A nanobody against an Sm domain-containing protein from Candida tenuis

Our starting design is a nanobody that sits along a strand of its target, an Sm domain-containing protein from Candida tenuis. All structures and effects on binding here come from prediction, and none from a laboratory test.

The target: MAEVATNPSVDVTGKQEEVTISTVLPLEIIDKSIGKVVTVLLTTDKEFTGKLVGFDDFVNVVLEDVTETDSEGNTDGPVKIMLLNGGQIAMISSTED

The starting nanobody, numbered sequentially along its chain: QVQLVESGGGLVQPGGSLRLSCAASGFTFTDYIMNWYRQVPGQGLEWVTSILATGLGYYADSVKGRFTVSRDNPKSTVSLQMNSLKPEDTGVYYCMANDQNSVSDRHWGQGTQVTVSS

Backbone model:
């Protein structure tokens, strides 16, 4: 298995794995998340939750049914299709087992 | 100062075609995903299609194969070619632009009426 950056910073309610995504993370691991609900943290401290529907070699990701959450917990959306720029992504995580 | 102006709506018979256009100004067009939504009578707002700056389009199941979204980035326009129109396609069609990396930065047009009726 290629080197995988993982960040198990939170394990409160069981086997939740966070996959910390950087610009060097292998695309195969992101590909396994296609079709799953993910949470994407941007370097601007905004969080986006939606279904991962696609990505490119620069880890620009397309999400479906996307809700934005700010640092105070306020939400906005949903927006049906959202593109998140890979250069601003700090972390991608999934809540599935 | 952001403006989205839709045009091309009208009355058409079932099986007919229409082409909608949305002219955008006041923002860097290629930073935005362009979208079409519709307000169908008696229903809420329904997503129809989205198109990335690269030209890659996404479609609701109800319109796949009948509708084609396109954009002309130098002219800051997005178009919706609607073929094989059905009475259930009747509604007010809205152009919407949402920024990359921000849901809160989104803008709506005024809408254009599409009526499919014999």
């Amino acid at each position: 298995m290629a080197e995988v950056a993982t960040n198990p910073s939170v394990d409160v309610t069981g086997k939740q794995e966070e996959v910390t995504i950087s610009t060097v993370l292998p695309l195969e691991i992101i590909d396994k998340s296609i079709g799953k609900v993910v949470t994407v943290l941007l370097t601007t401290d905004k969080e986006f939750t939606g279904k991962l529907v696609g990505f490119d070699d620069f880890v620009n990701v397309v999400l479906e049914d996307v809700t934005e959450t700010d640092s105070e917990g306020n939400t906005d959306g949903p927006v049906k299709i959202m593109l998140l720029n890979g250069g601003q992504i700090a972390m991608i995580s999934s809540t599935e087992d | 100062q952001v403006q989205l102006v839709e045009s091309g709506g009208g009355l058409v018979q079932p099986g007919g075609s229409l082409r909608l256009s949305c002219a955008a100004s006041g923002f860097t067009f290629t930073d935005y995903i362009m979208n079409w939504y519709r307000q169908v009578p008696g229903q809420g707002l329904e997503w129809v299609t989205s198109i990335l700056a690269t030209g890659l389009g996404y479609y609701a199941d109800s319109v796949k194969g009948r509708f084609t979204v396109s954009r002309d980035n130098p002219k800051s326009t997005v178009s919706l070619q609607m073929n094989s129109l059905k009475p259930e396609d009747t509604g007010v069609y809205y152009c919407m632009a949402n920024d990359q990396n921000s849901v809160s930065d989104r803008h709506w047009g005024q809408g254009t009426q599409v009526t499919v009726s014999s």

Target residues Lys80 to Leu83 meet the binder's Ile33 in CDR1, Trp47 in the framework, and Ser50 and Tyr58 in CDR2. CDR3 follows the same strand and reaches across to target Phe48, Glu68 and Asp76. Each mutant is compared with the parent sequence, the best design so far.

1. We begin in CDR3 with D99L+Q100E. Asp99 grazes target Met82, and Gln100 packs against target Leu83. Computed binding goes up sharply, and this becomes the parent sequence. Both new residues keep the old contacts. Binder Tyr58 gains target Val53, while CDR3 loses hydrogen bonds to target Gln88 and Lys46 and some packing on Met82. These shifts do not explain the gain.

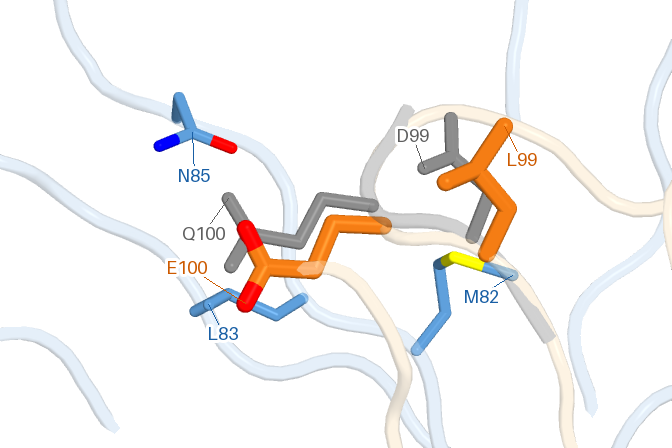
D99L+Q100E beside target Met82, Leu83 and Asn85, with old side chains gray, new ones orange and target residues blue. Each close-up shows one of several predicted models, with close polar atoms joined by dashes; only those that persist from model to model count as bonds in the text.

2. Next comes L52F+N98D. Leu52, in CDR2, brushes target Val62, Ile81 and Leu83, and Asn98 hydrogen-bonds to the backbone of target Ile81. The mutant is a far poorer predicted binder, with no reliable placement. The ring may crowd the strand, or the new charge may be costly to bury.

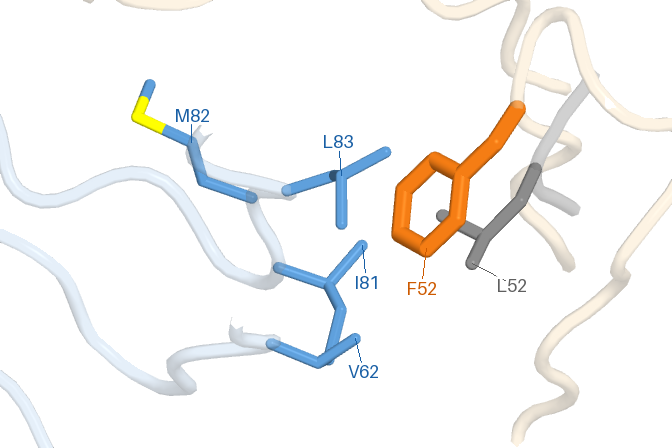
L52F with target Val62, Ile81, Met82 and Leu83.

3. In N101I+S102R, Asn101 starts out paired backbone to backbone with target Leu83 and hydrogen-bonded to target Asn85. Ser102 lies lightly against target Lys46, Phe48, Glu68 and Met82. Computed binding falls steeply, and the model cannot settle on a pose. Isoleucine has no side-chain hydrogen bonds to offer, though arginine's bulk could also matter.

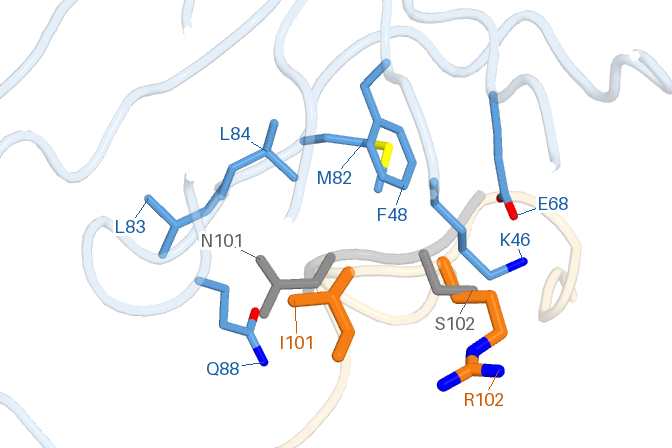
N101I+S102R among target Lys46, Phe48, Glu68, Leu83 and Gln88.

4. S50N is a single swap at a serine resting on target Ile81. We get a much poorer predicted binder, whose position is uncertain. Probably there is little room for a larger polar group against this hydrophobic side chain.

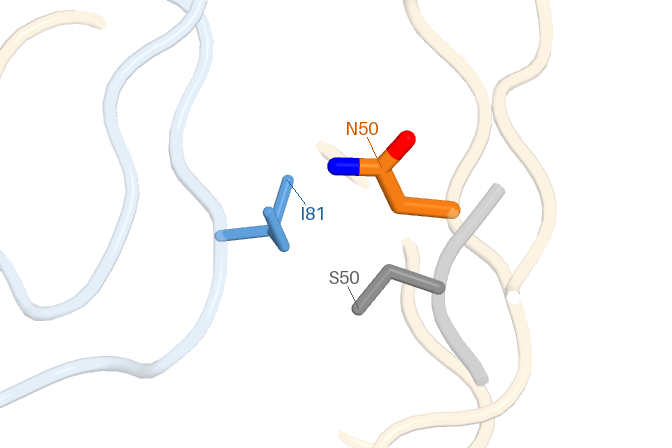
S50N next to target Ile81.

5. Now consider Y58F+S102F. Tyr58 covers target Val53, Val62 and Ile81, while Ser102 has only its glancing contacts. Computed binding holds about level, and the parent sequence stays. Phe58 covers the same three residues, suggesting that the hydroxyl is dispensable, and Phe102 leans on target Lys46. Binder Arg106 gains packing on target Val79, while Asn101 loses its packing on target Asn85.

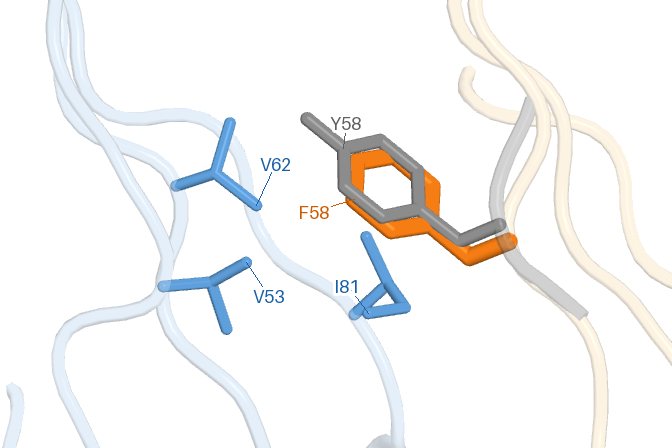
Y58F with target Val53, Val62 and Ile81.

6. T30I+S104G changes two peripheral residues. Thr30, in CDR1, has no lasting contact, and Ser104 skims target Glu68 and Asp76. This is a better predicted binder, and we carry both swaps forward. Neither new residue adds a contact, though binder Arg106 picks up target Val79 and Tyr58 loses target Val53. Glycine might ease the CDR3 turn, but the contacts leave the cause open.

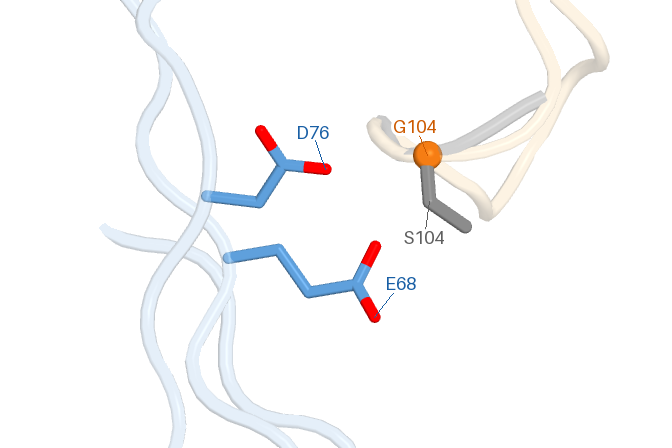
S104G near target Glu68 and Asp76.

7. With E100N+V103R, we replace Glu100, which lies on target Leu83, and Val103, which nestles among target Phe48, Glu68, Asp76 and Val79 and makes a backbone hydrogen bond to Glu68. Computed binding drops a long way, and no dependable pose emerges. Despite the nearby acids, arginine may be too long for this site, and shortening residue 100 may contribute.

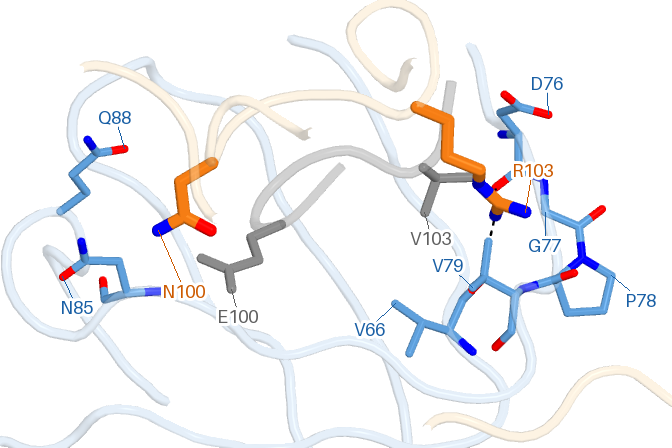
E100N+V103R with target Val66, Asp76, Val79, Asn85 and Gln88.

8. E100L alters only the glutamate on target Leu83. The result is a far poorer predicted binder. Leucine still packs there, but the neighboring binder residue, Asn101, loses a hydrogen bond and its packing with target Asn85. A long polar side chain at 100 may therefore help hold the loop in position.

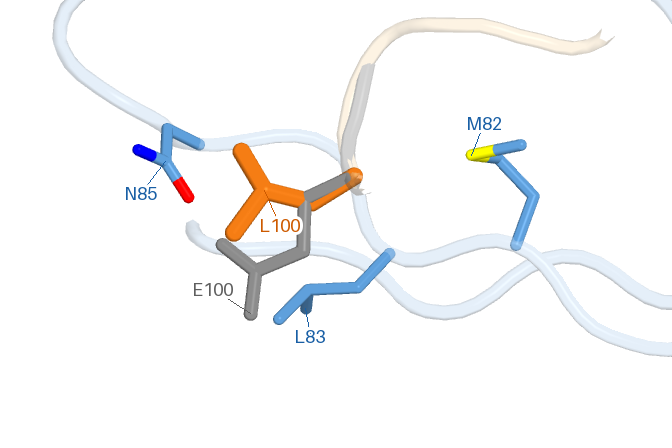
E100L beside target Met82, Leu83 and Asn85.

9. Y58W+S102P takes the tyrosine lying on target Val62 and Ile81, together with the loosely engaged Ser102. Down goes computed binding, by a wide margin, leaving no trustworthy pose. Tryptophan could be oversized for the patch, or proline could distort the loop between two contacting residues.

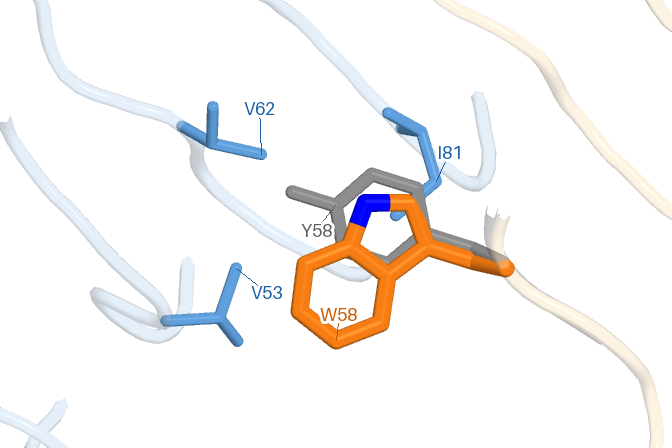
Y58W, overlaid on the parent's pose, with target Val53, Val62 and Ile81.

10. Then we have S50A+N101I. Ser50 sits against target Ile81, and Asn101 touches target Leu42 as well as bonding to Leu83 and Asn85. This mutant is a much poorer predicted binder and cannot be placed with confidence. Ile101 is the suspect it shares with mutant 3, so we cannot judge alanine separately.

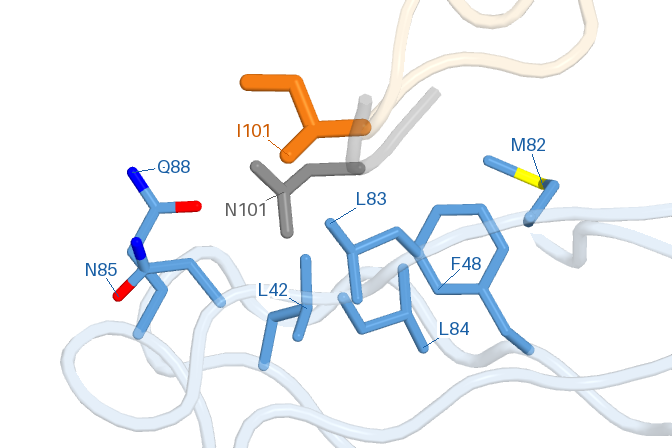
N101I among target Leu42, Leu83, Leu84, Asn85 and Gln88.

11. V103W replaces just the valine tucked between target Phe48, Glu68, Asp76 and Val79. Computed binding goes down heavily, with no convincing pose. The likely reason is size: a niche that fits valine may have no space for a double ring.

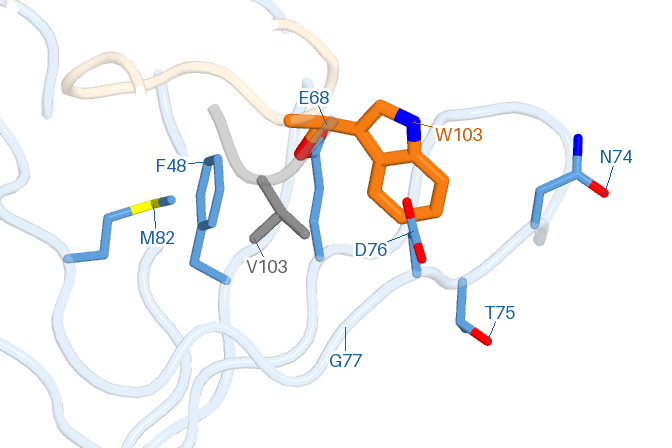
V103W with target Phe48, Glu68, Asp76 and Met82.

12. V103L+R106F changes that valine along with Arg106, which forms a salt bridge with target Asp76 and touches Val79. We find a far poorer predicted binder, its docking unresolved. Phenylalanine cannot supply the salt bridge, and even leucine may be the wrong shape for the niche.

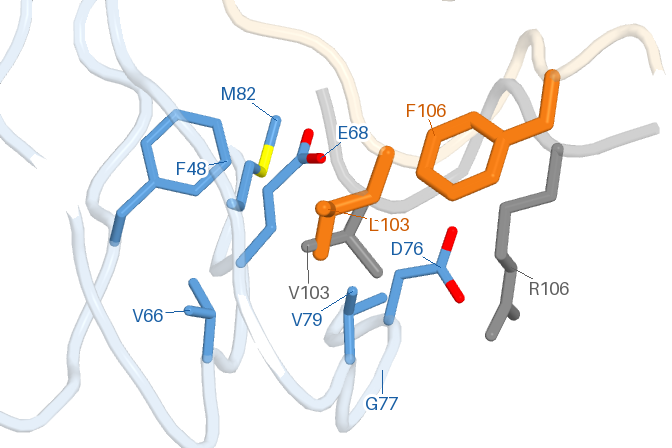
V103L+R106F with target Phe48, Glu68, Asp76 and Val79.

13. Y58L+V103F swaps the ring on target Val62 and Ile81, and the valine beside target Phe48. Computed binding is greatly reduced, and the pose is again uncertain. Crowding at 103 would fit mutant 11, although leucine may also cover less of the patch under 58.

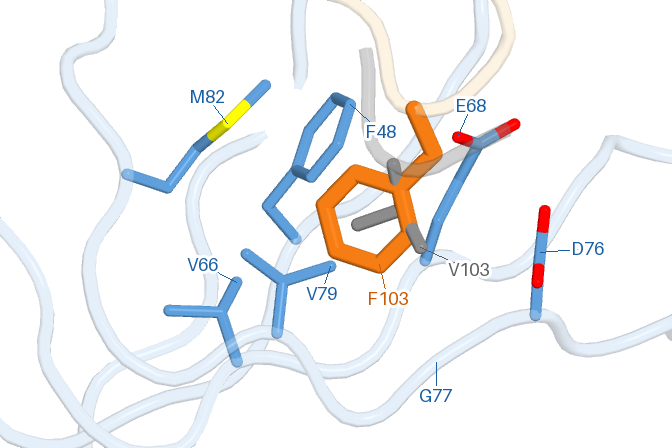
V103F among target Phe48, Val66, Glu68, Asp76 and Val79.

14. N101P acts alone on the asparagine bonded to target Leu83 and Asn85. It gives a much poorer predicted binder that finds no clear seat. Proline lacks both a backbone NH and a side-chain amide, so it probably disrupts the strand pairing and the bonds around it.

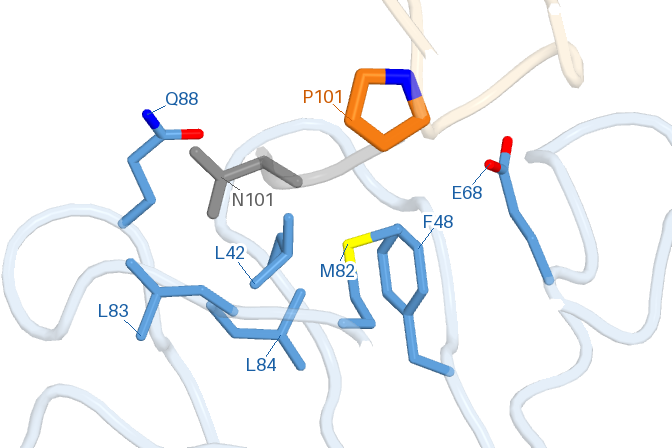
N101P, overlaid on the parent's pose, with target Leu42, Leu83, Leu84 and Gln88.

15. N98V replaces the asparagine that hydrogen-bonds to the backbone of target Ile81. Computed binding goes up, giving us a new parent sequence. Val98 packs against target Met82, while binder Arg106 lets go of target Val79. Hydrophobic contact seems worth more here than the hydrogen bond, which also fits the possible cost of aspartate in mutant 2.

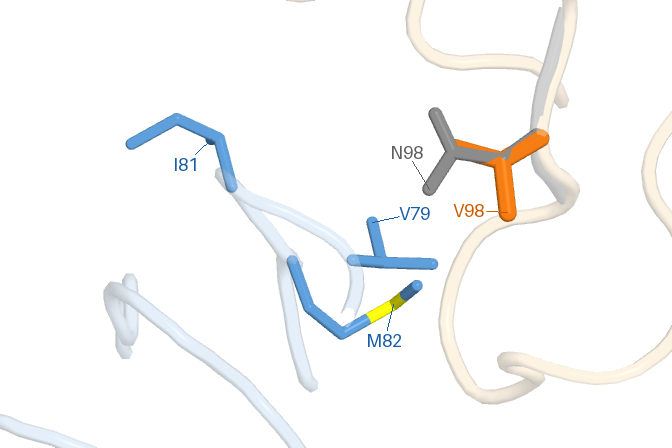
N98V beside target Val79, Ile81 and Met82.

16. In E100V+V103Y, the outgoing residues are the glutamate on target Leu83 and the valine in the target's Phe48 niche. The mutant is a far poorer predicted binder. Val100 keeps Leu83, and Tyr103 spreads farther, reaching target Val66, Pro78 and Met82, among others. Yet the backbone bond to target Glu68 goes, as do the binder's Arg106 salt bridge, Val98 packing and one Asn101 bond to target Asn85. The added contacts apparently fail to make up for a displaced loop.

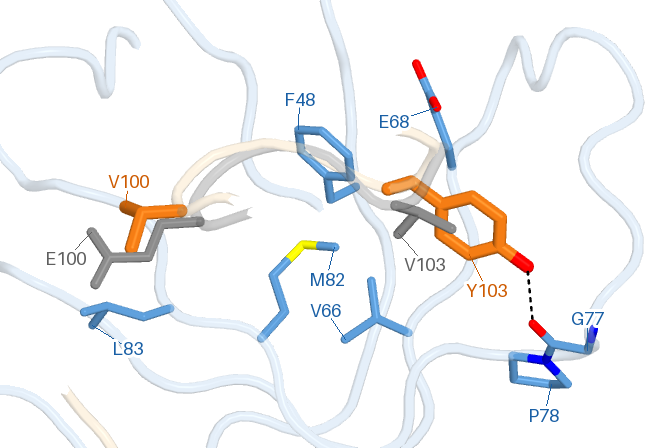
E100V+V103Y with target Phe48, Val66, Glu68, Pro78, Met82 and Leu83.

17. Y58H+R106G replaces the tyrosine over target Val62 and Ile81, and the arginine paired with target Asp76. Computed binding declines steeply, and no firm pose remains. Glycine removes the salt bridge and histidine puts a more polar ring on a hydrophobic patch, so either could be responsible.

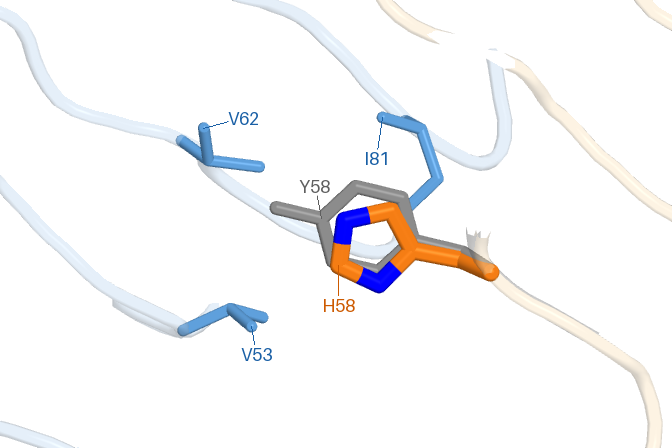
Y58H, overlaid on the parent's pose, with target Val53, Val62 and Ile81.

The best design overall is mutant 15, carrying T30I+N98V+D99L+Q100E+S104G. It is a far better predicted binder than the start, and its interface is modelled with confidence.

Its sequence: QVQLVESGGGLVQPGGSLRLSCAASGFTFIDYIMNWYRQVPGQGLEWVTSILATGLGYYADSVKGRFTVSRDNPKSTVSLQMNSLKPEDTGVYYCMAVLENSVGDRHWGQGTQVTVSS

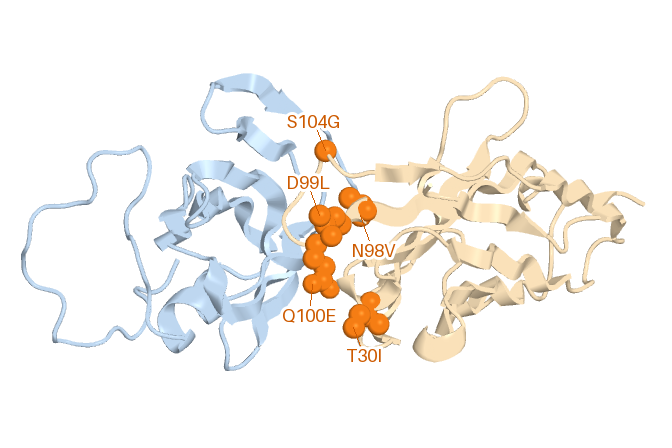
The final complex, with the target pale blue, the binder pale orange and side chains that differ from the start as orange spheres.

So what does this target want? The predictions favor a binder that covers its Ile81 to Leu83 strand closely: Ile33 and a small hydrophobic Val98 on target Met82, a compact Ser50 on target Ile81, and a tyrosine, or perhaps phenylalanine, at 58 over target Val62 and Ile81. In CDR3 they favor Glu100 on target Leu83, Asn101 bonded to target Leu83 and Asn85, and Val103 beside target Phe48. Arg106 paired with target Asp76 looks worth keeping, though it is never swapped alone.

They argue against asparagine at binder position 50, leucine at 100, proline and probably isoleucine at 101, and anything larger than valine at 103, where only tryptophan is tested by itself. Above all, the predictions favor preserving the fit and hydrogen bonds of CDR3 over adding bulk to gain contacts.